Scientist: The target is the carboxypeptidase regulatory-like domain-containing protein from Lacipirellula parvula.

Target sequence: MKNLICKAPARRRTATWLIASGMLLGCGDGHPPLAPVSGVVTFGGKPVETGTIAFHQPGGRSAAGALGPGGAYKLTTFEAGDGALLGTHKVVIDAVRVSGGPPPAKSFADEIKQSQMPQTSAGPTVQRLVPENYASQTSTPLEAEVKSEDNVINFHLKK

Starting minibinder: QNEYYYYFSRRELRRYYRRELYDEFGPERVFKSSELMDLFMDYLEEEYGNEDGEIVLSEDEIEELFELLIRVFKNRERYYFYLQ

A model of the two together, with the target as the first chain:
């Protein structure tokens, strides 16, 4: 894992080299073939407009995307919208609503300030928007095959 | 002092840090953080940007800013991301 070596401190020279190599790898393509994947997610006939979807396969890098308006998603593995590795994946969908925390910060500077504040009261409330069995690789019933083409894969969650 | 500065576009640096987060936390947690990444990139442009729209960082700053990103990411998970 080249990124883990980037964290090891054979110090500034190694970090400098790995950063430059990482930028070059961002332009180069040394991974197995990918195919675009998009689609929509519904639960009980309604779009799931917040949360994440992830495609996992043994021995391969996972792909993931955010759920947006209309329940739409598009997967990313290495670069935005590049899709997922070919083959069969287990699909995980996790959508929750969090309430009772501080208001969302409007800037990263405010996020820094919030990260430094002591927590003095009860934590936030978490509501699951879809059944939790979809949120774990071990319990999800969802699978999908990614073919060497543009893939549109929809998920209609139940229960 | 052996101080080199690296010039990044917003897109290059966002991709670099997103990949580092992916390796640290996995894809599901990273995608829950996409708004935080946008805020982080705005902060980097404001604090380290030059007139040409490049973000200019030393080796030490690259590492220190990633440690800062990790701290903020973990704290934000308490309030805005679900935990597994």
């Amino acid at each position: 894992m080249k990124n883990l070596i980037c964290k090891a401190p054979a110090r500034r020279r190694t970090a400098t080299w790995l950063i430059a190599s990482g930028m070059l790898l961002g332009c180069g393509d040394g991974h197995p073939p990918l195919a675009p994947v998009s689609g929509v997610v519904t639960f009980g006939g309604k779009p799931v407009e917040t949360g994440t979807i992830a495609f996992h396969q043994p021995g391969g890098r996972s792909a993931a995307g955010a759920l947006g308006p209309g329940g739409a998603y598009k997967l990313t593995t290495f670069e935005a919208g590049d899709g997922a590795l070919l083959g069969t994946h287990k699909v995980v969908i996790d959508a929750v609503r969090v309430s009772g925390g501080p208001p969302p910060a409007k800037s990263f500077a405010d996020e820094i300030k919030q990260s430094q504040m002591p927590q003095t009261s009860a934590g936030p409330t978490v509501q699951r928007l879809v059944p939790e069995n979809y949120a774990s690789q071990t319990s999800t019933p969802l699978e999908a095959e990614v073919k060497s083409e543009d893939n549109v894969i929809n998920f209609h969650l139940k229960k | 002092q052996n101080e080199y500065y690296y010039y990044f576009s917003r897109r290059e640096l966002r991709r670099y840090y997103r990949r580092e987060l992916y390796d640290e936390f996995g894809p599901e947690r990273v995608f829950k953080s996409s708004e935080l990444m946008d805020l982080f990139m705005d902060y980097l442009e404001e604090e380290y940007g030059n007139e040409d729209g490049e973000i200019v960082l030393s080796e030490d700053e690259i590492e220190e800013l990633f440690e800062l990103l990790i701290r903020v990411f973990k704290n934000r998970e308490r309030y805005y991301f679900y935990l597994q």

Colleague: All structures and binding outcomes here are computed predictions, with no assay behind them.

Scientist: What do the binder edits F31A and L69F do?

Colleague: Predicted affinity rises sharply, making this the template, the design later edits build on. In binder helix 2, Ala31 stays against target Ala64 and Gly65 but releases Thr76, which binder Arg18 now reaches. In helix 3, Phe69 touches target Phe108, as leucine did. A smaller residue 31 may allow a closer fit, though either edit could be responsible.

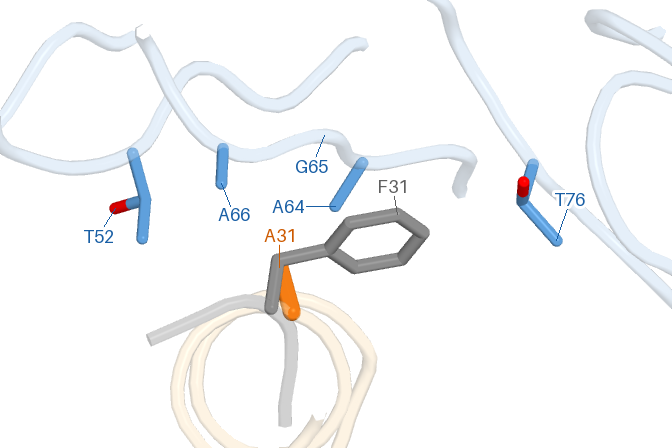
F31A near target Ala64, Gly65 and Thr76, with the old side chain gray, the new one orange and target residues blue. Here and below, any dashes link polar atoms that lie close in one sampled model; the text goes by what most predictions agree on, which may be fewer bonds.

Scientist: How about F40W with Y43T, both in helix 2?

Colleague: They are predicted to be strongly deleterious. Trp40 still meets target Phe108, but Thr43 only grazes it and gives up tyrosine's contacts with Ala109 and Ile112. Binder Leu68 also leaves Phe108. This hydrophobic patch is probably less well covered, so the template stays.

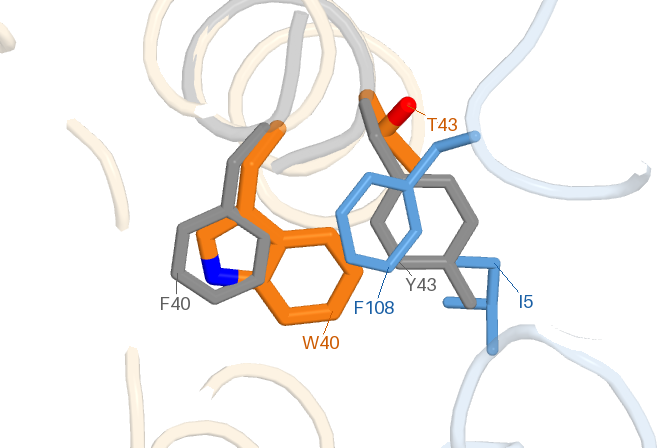
Y43T and F40W near target Phe108, with the old binder overlaid on the new pose.

Scientist: And A31P with L39R?

Colleague: The pair comes out far behind in the prediction and is dropped. Pro31 adds contact with target Ala66. Arg39 loses Ser107 but bonds to the Ala105 backbone and pairs with Glu111. Those gains may be outweighed by proline straining helix 2, or by a charge replacing leucine beside target Phe108.

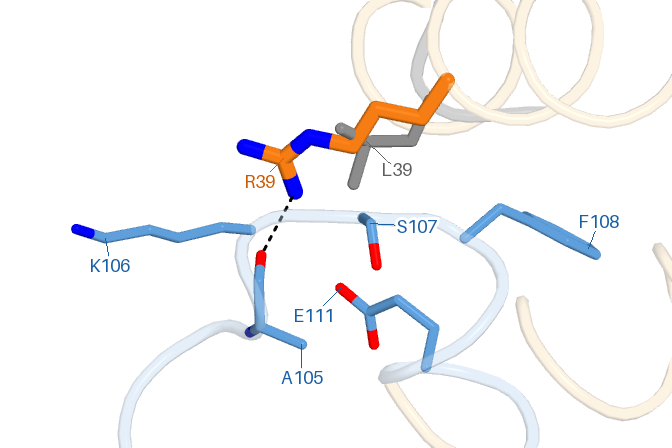
L39R among target Ala105, Lys106, Ser107, Phe108 and Glu111.

Scientist: What happens with R19D and E35R?

Colleague: Predicted affinity rises, and both enter the template. In helix 1, Arg19 hardly reached the target, whereas Asp19 forms a salt bridge with its Arg61. In helix 2, Glu35 had no lasting contact, whereas Arg35 hydrogen-bonds to the target's Ala105 backbone. Both charge reversals find partners, so the credit can't be divided.

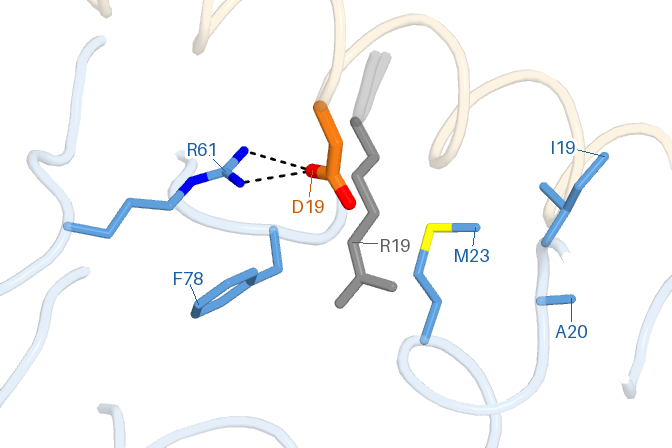
R19D near target Arg61 and Phe78.

Scientist: Does R15L with N75S change things?

Colleague: The step is predicted to be deleterious, and the template stands. In helix 1, Arg15 lay against target Phe78 and formed a salt bridge with Glu79, while leucine merely touches Glu79. In helix 3, Ser75 adds a hydrogen bond to the target's Ser115 backbone, apparently too little to compensate.

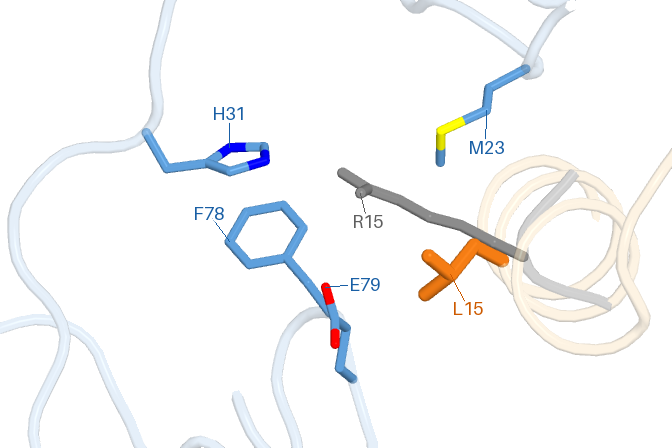
R15L beside target Phe78 and Glu79.

Scientist: What about F8W, R15I and N75L?

Colleague: Predicted affinity falls steeply, so none is kept. Ile15 also forfeits target Phe78 and the salt bridge to Glu79. Leu75 touches target Ser115, as asparagine did, and Trp8 in strand 1 only brushes target Ala8. Losing the arginine is a plausible cause, but it isn't isolated.

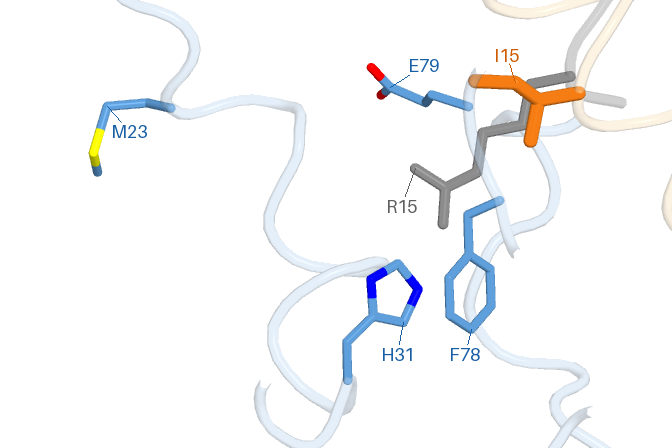
R15I beside target Phe78 and Glu79.

Scientist: How do E3D, A31Y and E47P fare?

Colleague: They come out far behind in the prediction and are discarded. Tyr31 hydrogen-bonds to target Thr76 and the Ala64 backbone but loses Gly65, and binder Arg11 loses its salt bridge to target Glu79. Neither Asp3 nor Pro47 holds a target contact. The ring may be too bulky here, and proline may disturb helix 2.

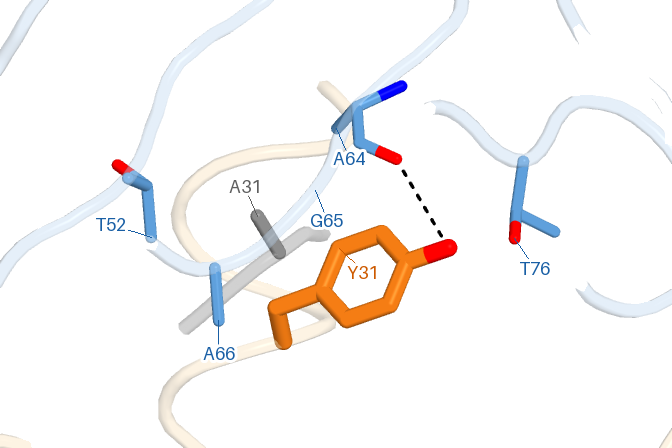
A31Y near target Ala64, Gly65 and Thr76.

Scientist: And Y6F, D19V and L83F?

Colleague: They are predicted to be neutral, leaving the template unchanged. In strand 1, Phe6 loses tyrosine's hydrogen bond to target Arg13 and its packing there, and Val19 gives up the salt bridge to target Arg61. Near the binder's end, Phe83 newly rests against target Arg97, Val98 and Ser99, with a backbone hydrogen bond to Val98. Gains and losses may cancel.

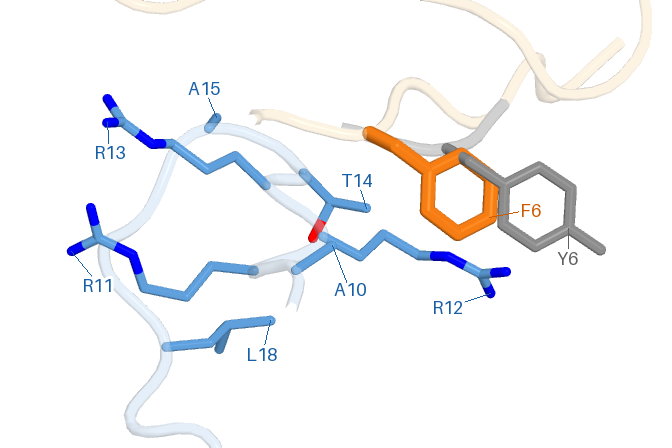
Y6F near target Arg11, Arg13, Ala15 and Leu18.

Scientist: What comes of F66A, N75Y and Y79P, all in helix 3?

Colleague: Predicted affinity rises, and all three join the template. Tyr75 keeps target Ser115, adds packing on Gln114 and hydrogen-bonds to its backbone. Pro79 trades target Pro102 for Val98 and Pro124, a nonpolar surface that plausibly suits its compact ring. Position 66 has no lasting target contact before or after.

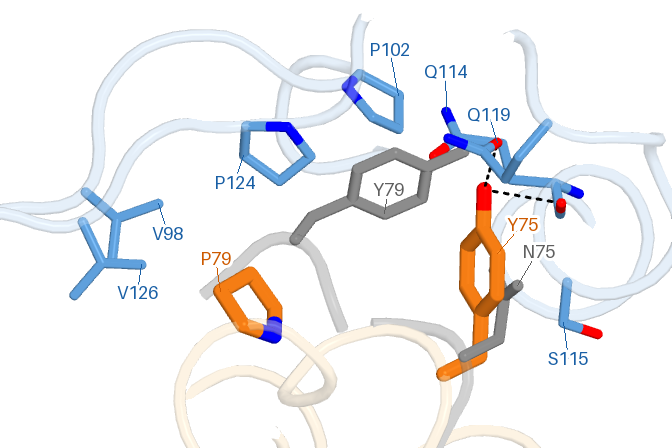
Y79P and N75Y near target Val98, Gln114, Ser115 and Pro124, with the old binder overlaid on the new pose.

Scientist: What about R15V, E46Y and P79V?

Colleague: The step is predicted to be strongly deleterious and is set aside. Val15 loses target Phe78 and the salt bridges to Asp29 and Glu79, while binder Arg11 and Arg18 also lose polar contacts. Val79 exchanges target Val98 and Pro124 for Pro102, and Tyr46 finds no partner. Either valine could explain the fall.

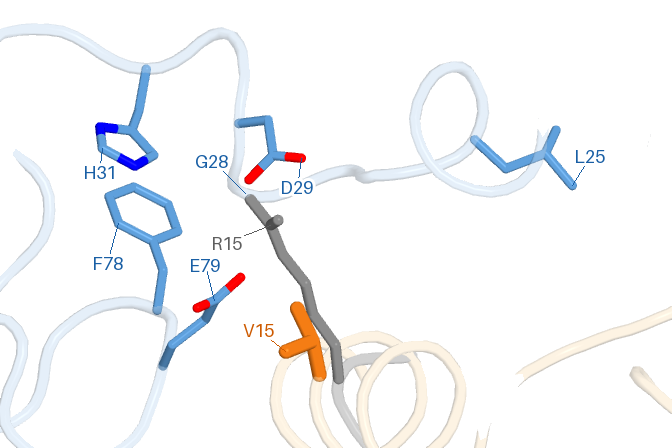
R15V near target Asp29, Phe78 and Glu79.

Scientist: And E3Q, F8I and E46Q?

Colleague: They come out about level in the prediction, so the template is retained. Ile8 keeps phenylalanine's contact with target Leu18 and adds Ala15, while neither glutamine engages the target. Binder Arg15 loses its salt bridge to target Asp29, suggesting that this particular pairing is dispensable.

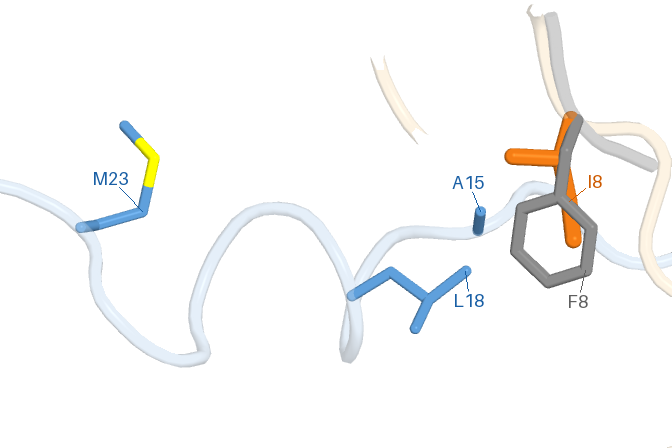
F8I near target Ala15 and Leu18.

Scientist: What do Y4R, R35Q and E54D do?

Colleague: Predicted affinity falls, and they aren't adopted. In the template, Arg35 lies on target Pro104, bonds to the Ala105 backbone and pairs with Glu111. The shorter, uncharged glutamine only skims Pro104, a likely cost. In the binder's loops, Arg4 loses tyrosine's contact with target Arg13, and position 54 still has no partner.

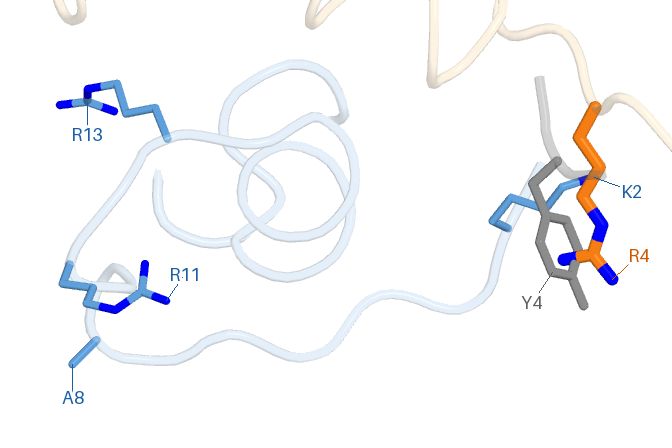
Y4R near target Arg11 and Arg13.

Scientist: How about L36E, E47T and Y75L?

Colleague: They come out far behind in the prediction, and the template holds. Leu36 in helix 2 nestled against target Phe108 and Glu111. Glutamate loses that packing and puts a negative charge beside Glu111, probably causing repulsion. Leu75 keeps target Ser115 but loses Gln114, and Thr47 makes no lasting contact.

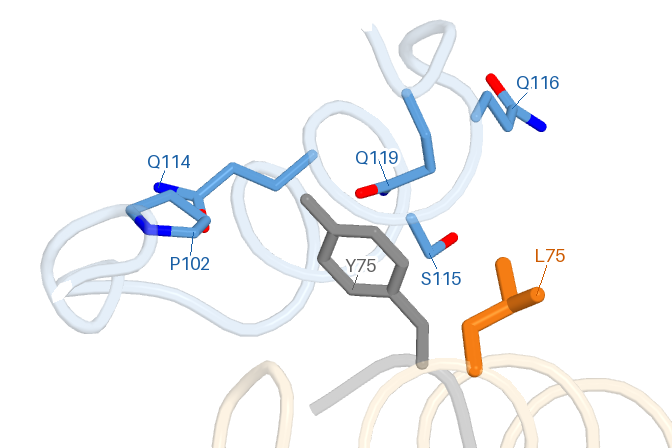
Y75L near target Gln114 and Ser115.

Scientist: And F40K with R76W?

Colleague: Predicted affinity drops heavily, so both are left out. In helix 3, Arg76 paired with target Glu111 and hydrogen-bonded to Gln114 and the Pro102 backbone. Tryptophan replaces those bonds with broad packing, including Pro102, Gln119 and Pro124. Lys40 still touches target Phe108, but binder Leu68 leaves it. Lost polar bonds and a charge in the hydrophobic patch may both hurt.

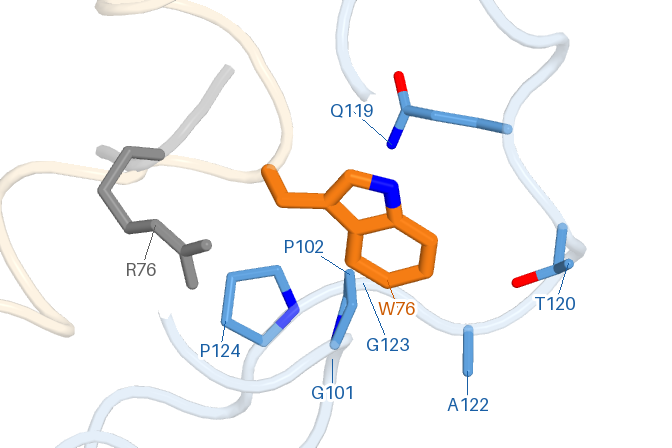
R76W near target Pro102, Gln119 and Pro124, with the old binder overlaid on the new pose.

Scientist: What happens with E28R and Y75R?

Colleague: They are predicted to be deleterious and aren't carried forward. In helix 2, Glu28 hydrogen-bonded to target His56 and touched Ala54 and Val92. Arginine turns instead to Thr52, Asp94 and the Ala135 backbone. Arg75 leaves target Gln114 and bonds to the backbones of Ser115 and Met117. The new bonds apparently don't repay those given up.

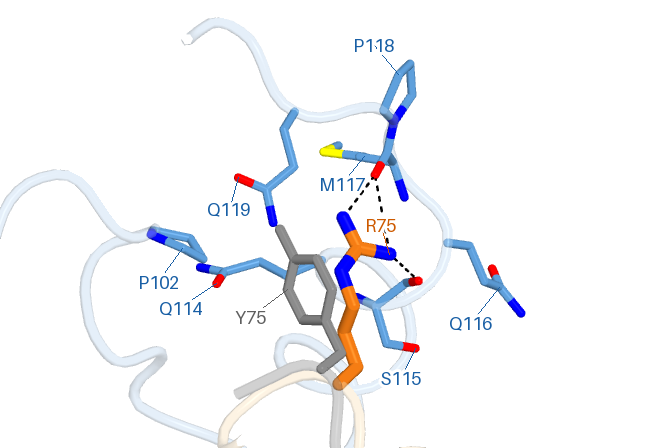
Y75R near target Gln114, Ser115 and Met117.

Scientist: What about Q1S, L13A and K32R?

Colleague: They are predicted to be beneficial and become part of the template. In helix 2, Arg32 touches target Thr52 just as lysine did, and positions 1 and 13 have no lasting target contact either way. The binder resettles, with its Arg76 gaining a hydrogen bond to the target's Pro103 backbone. The edited residues' own contacts don't explain the gain.

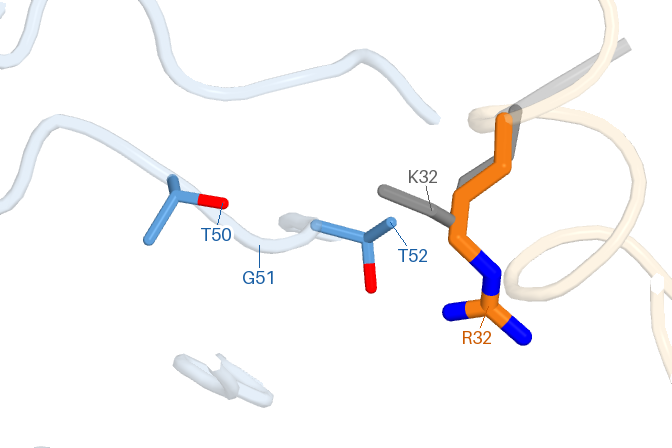
K32R beside target Thr52.

Scientist: Which design is best overall?

Colleague: The one from that step, which comes out far ahead of the start in the prediction and has a confidently modelled interface. It carries Q1S, L13A, R19D, F31A, K32R, E35R, F66A, L69F, N75Y and Y79P.

Final sequence: SNEYYYYFSRREARRYYRDELYDEFGPERVARSSRLMDLFMDYLEEEYGNEDGEIVLSEDEIEELAELFIRVFKYRERPYFYLQ

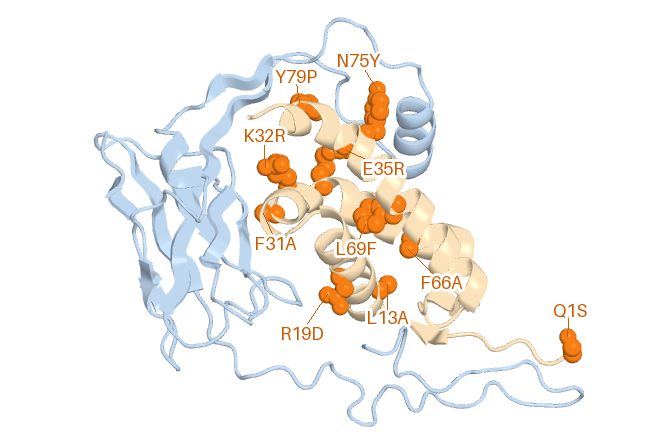
The whole final complex, with the target pale blue, the binder pale orange and side chains that differ from the start as orange spheres.

Scientist: So what does this target want from a binder?

Colleague: Edits always came in groups, so preferences at single positions are inferences. The predictions favor hydrophobic and aromatic cover around target Phe108 and Ile112, supplied by binder Leu36, Leu39, Phe40, Tyr43, Leu68, Phe69 and Val72. Beside that patch, they favor arginines at binder positions 35 and 76, reaching target Glu111 and nearby backbone, along with Tyr75 against target Gln114 and Pro79 against target Val98 and Pro124.

Elsewhere they favor binder Arg15 at target Phe78 and Glu79, Glu28 at target His56, and a small Ala31 against target Ala64 and Gly65. Binder Asp19 suits target Arg61, though its loss may be offset.

The predictions argue against charges at binder positions 36, 39 and 40, a short side chain at 43, aliphatic replacements for Arg15, tryptophan at 76, and proline or an aromatic ring at 31.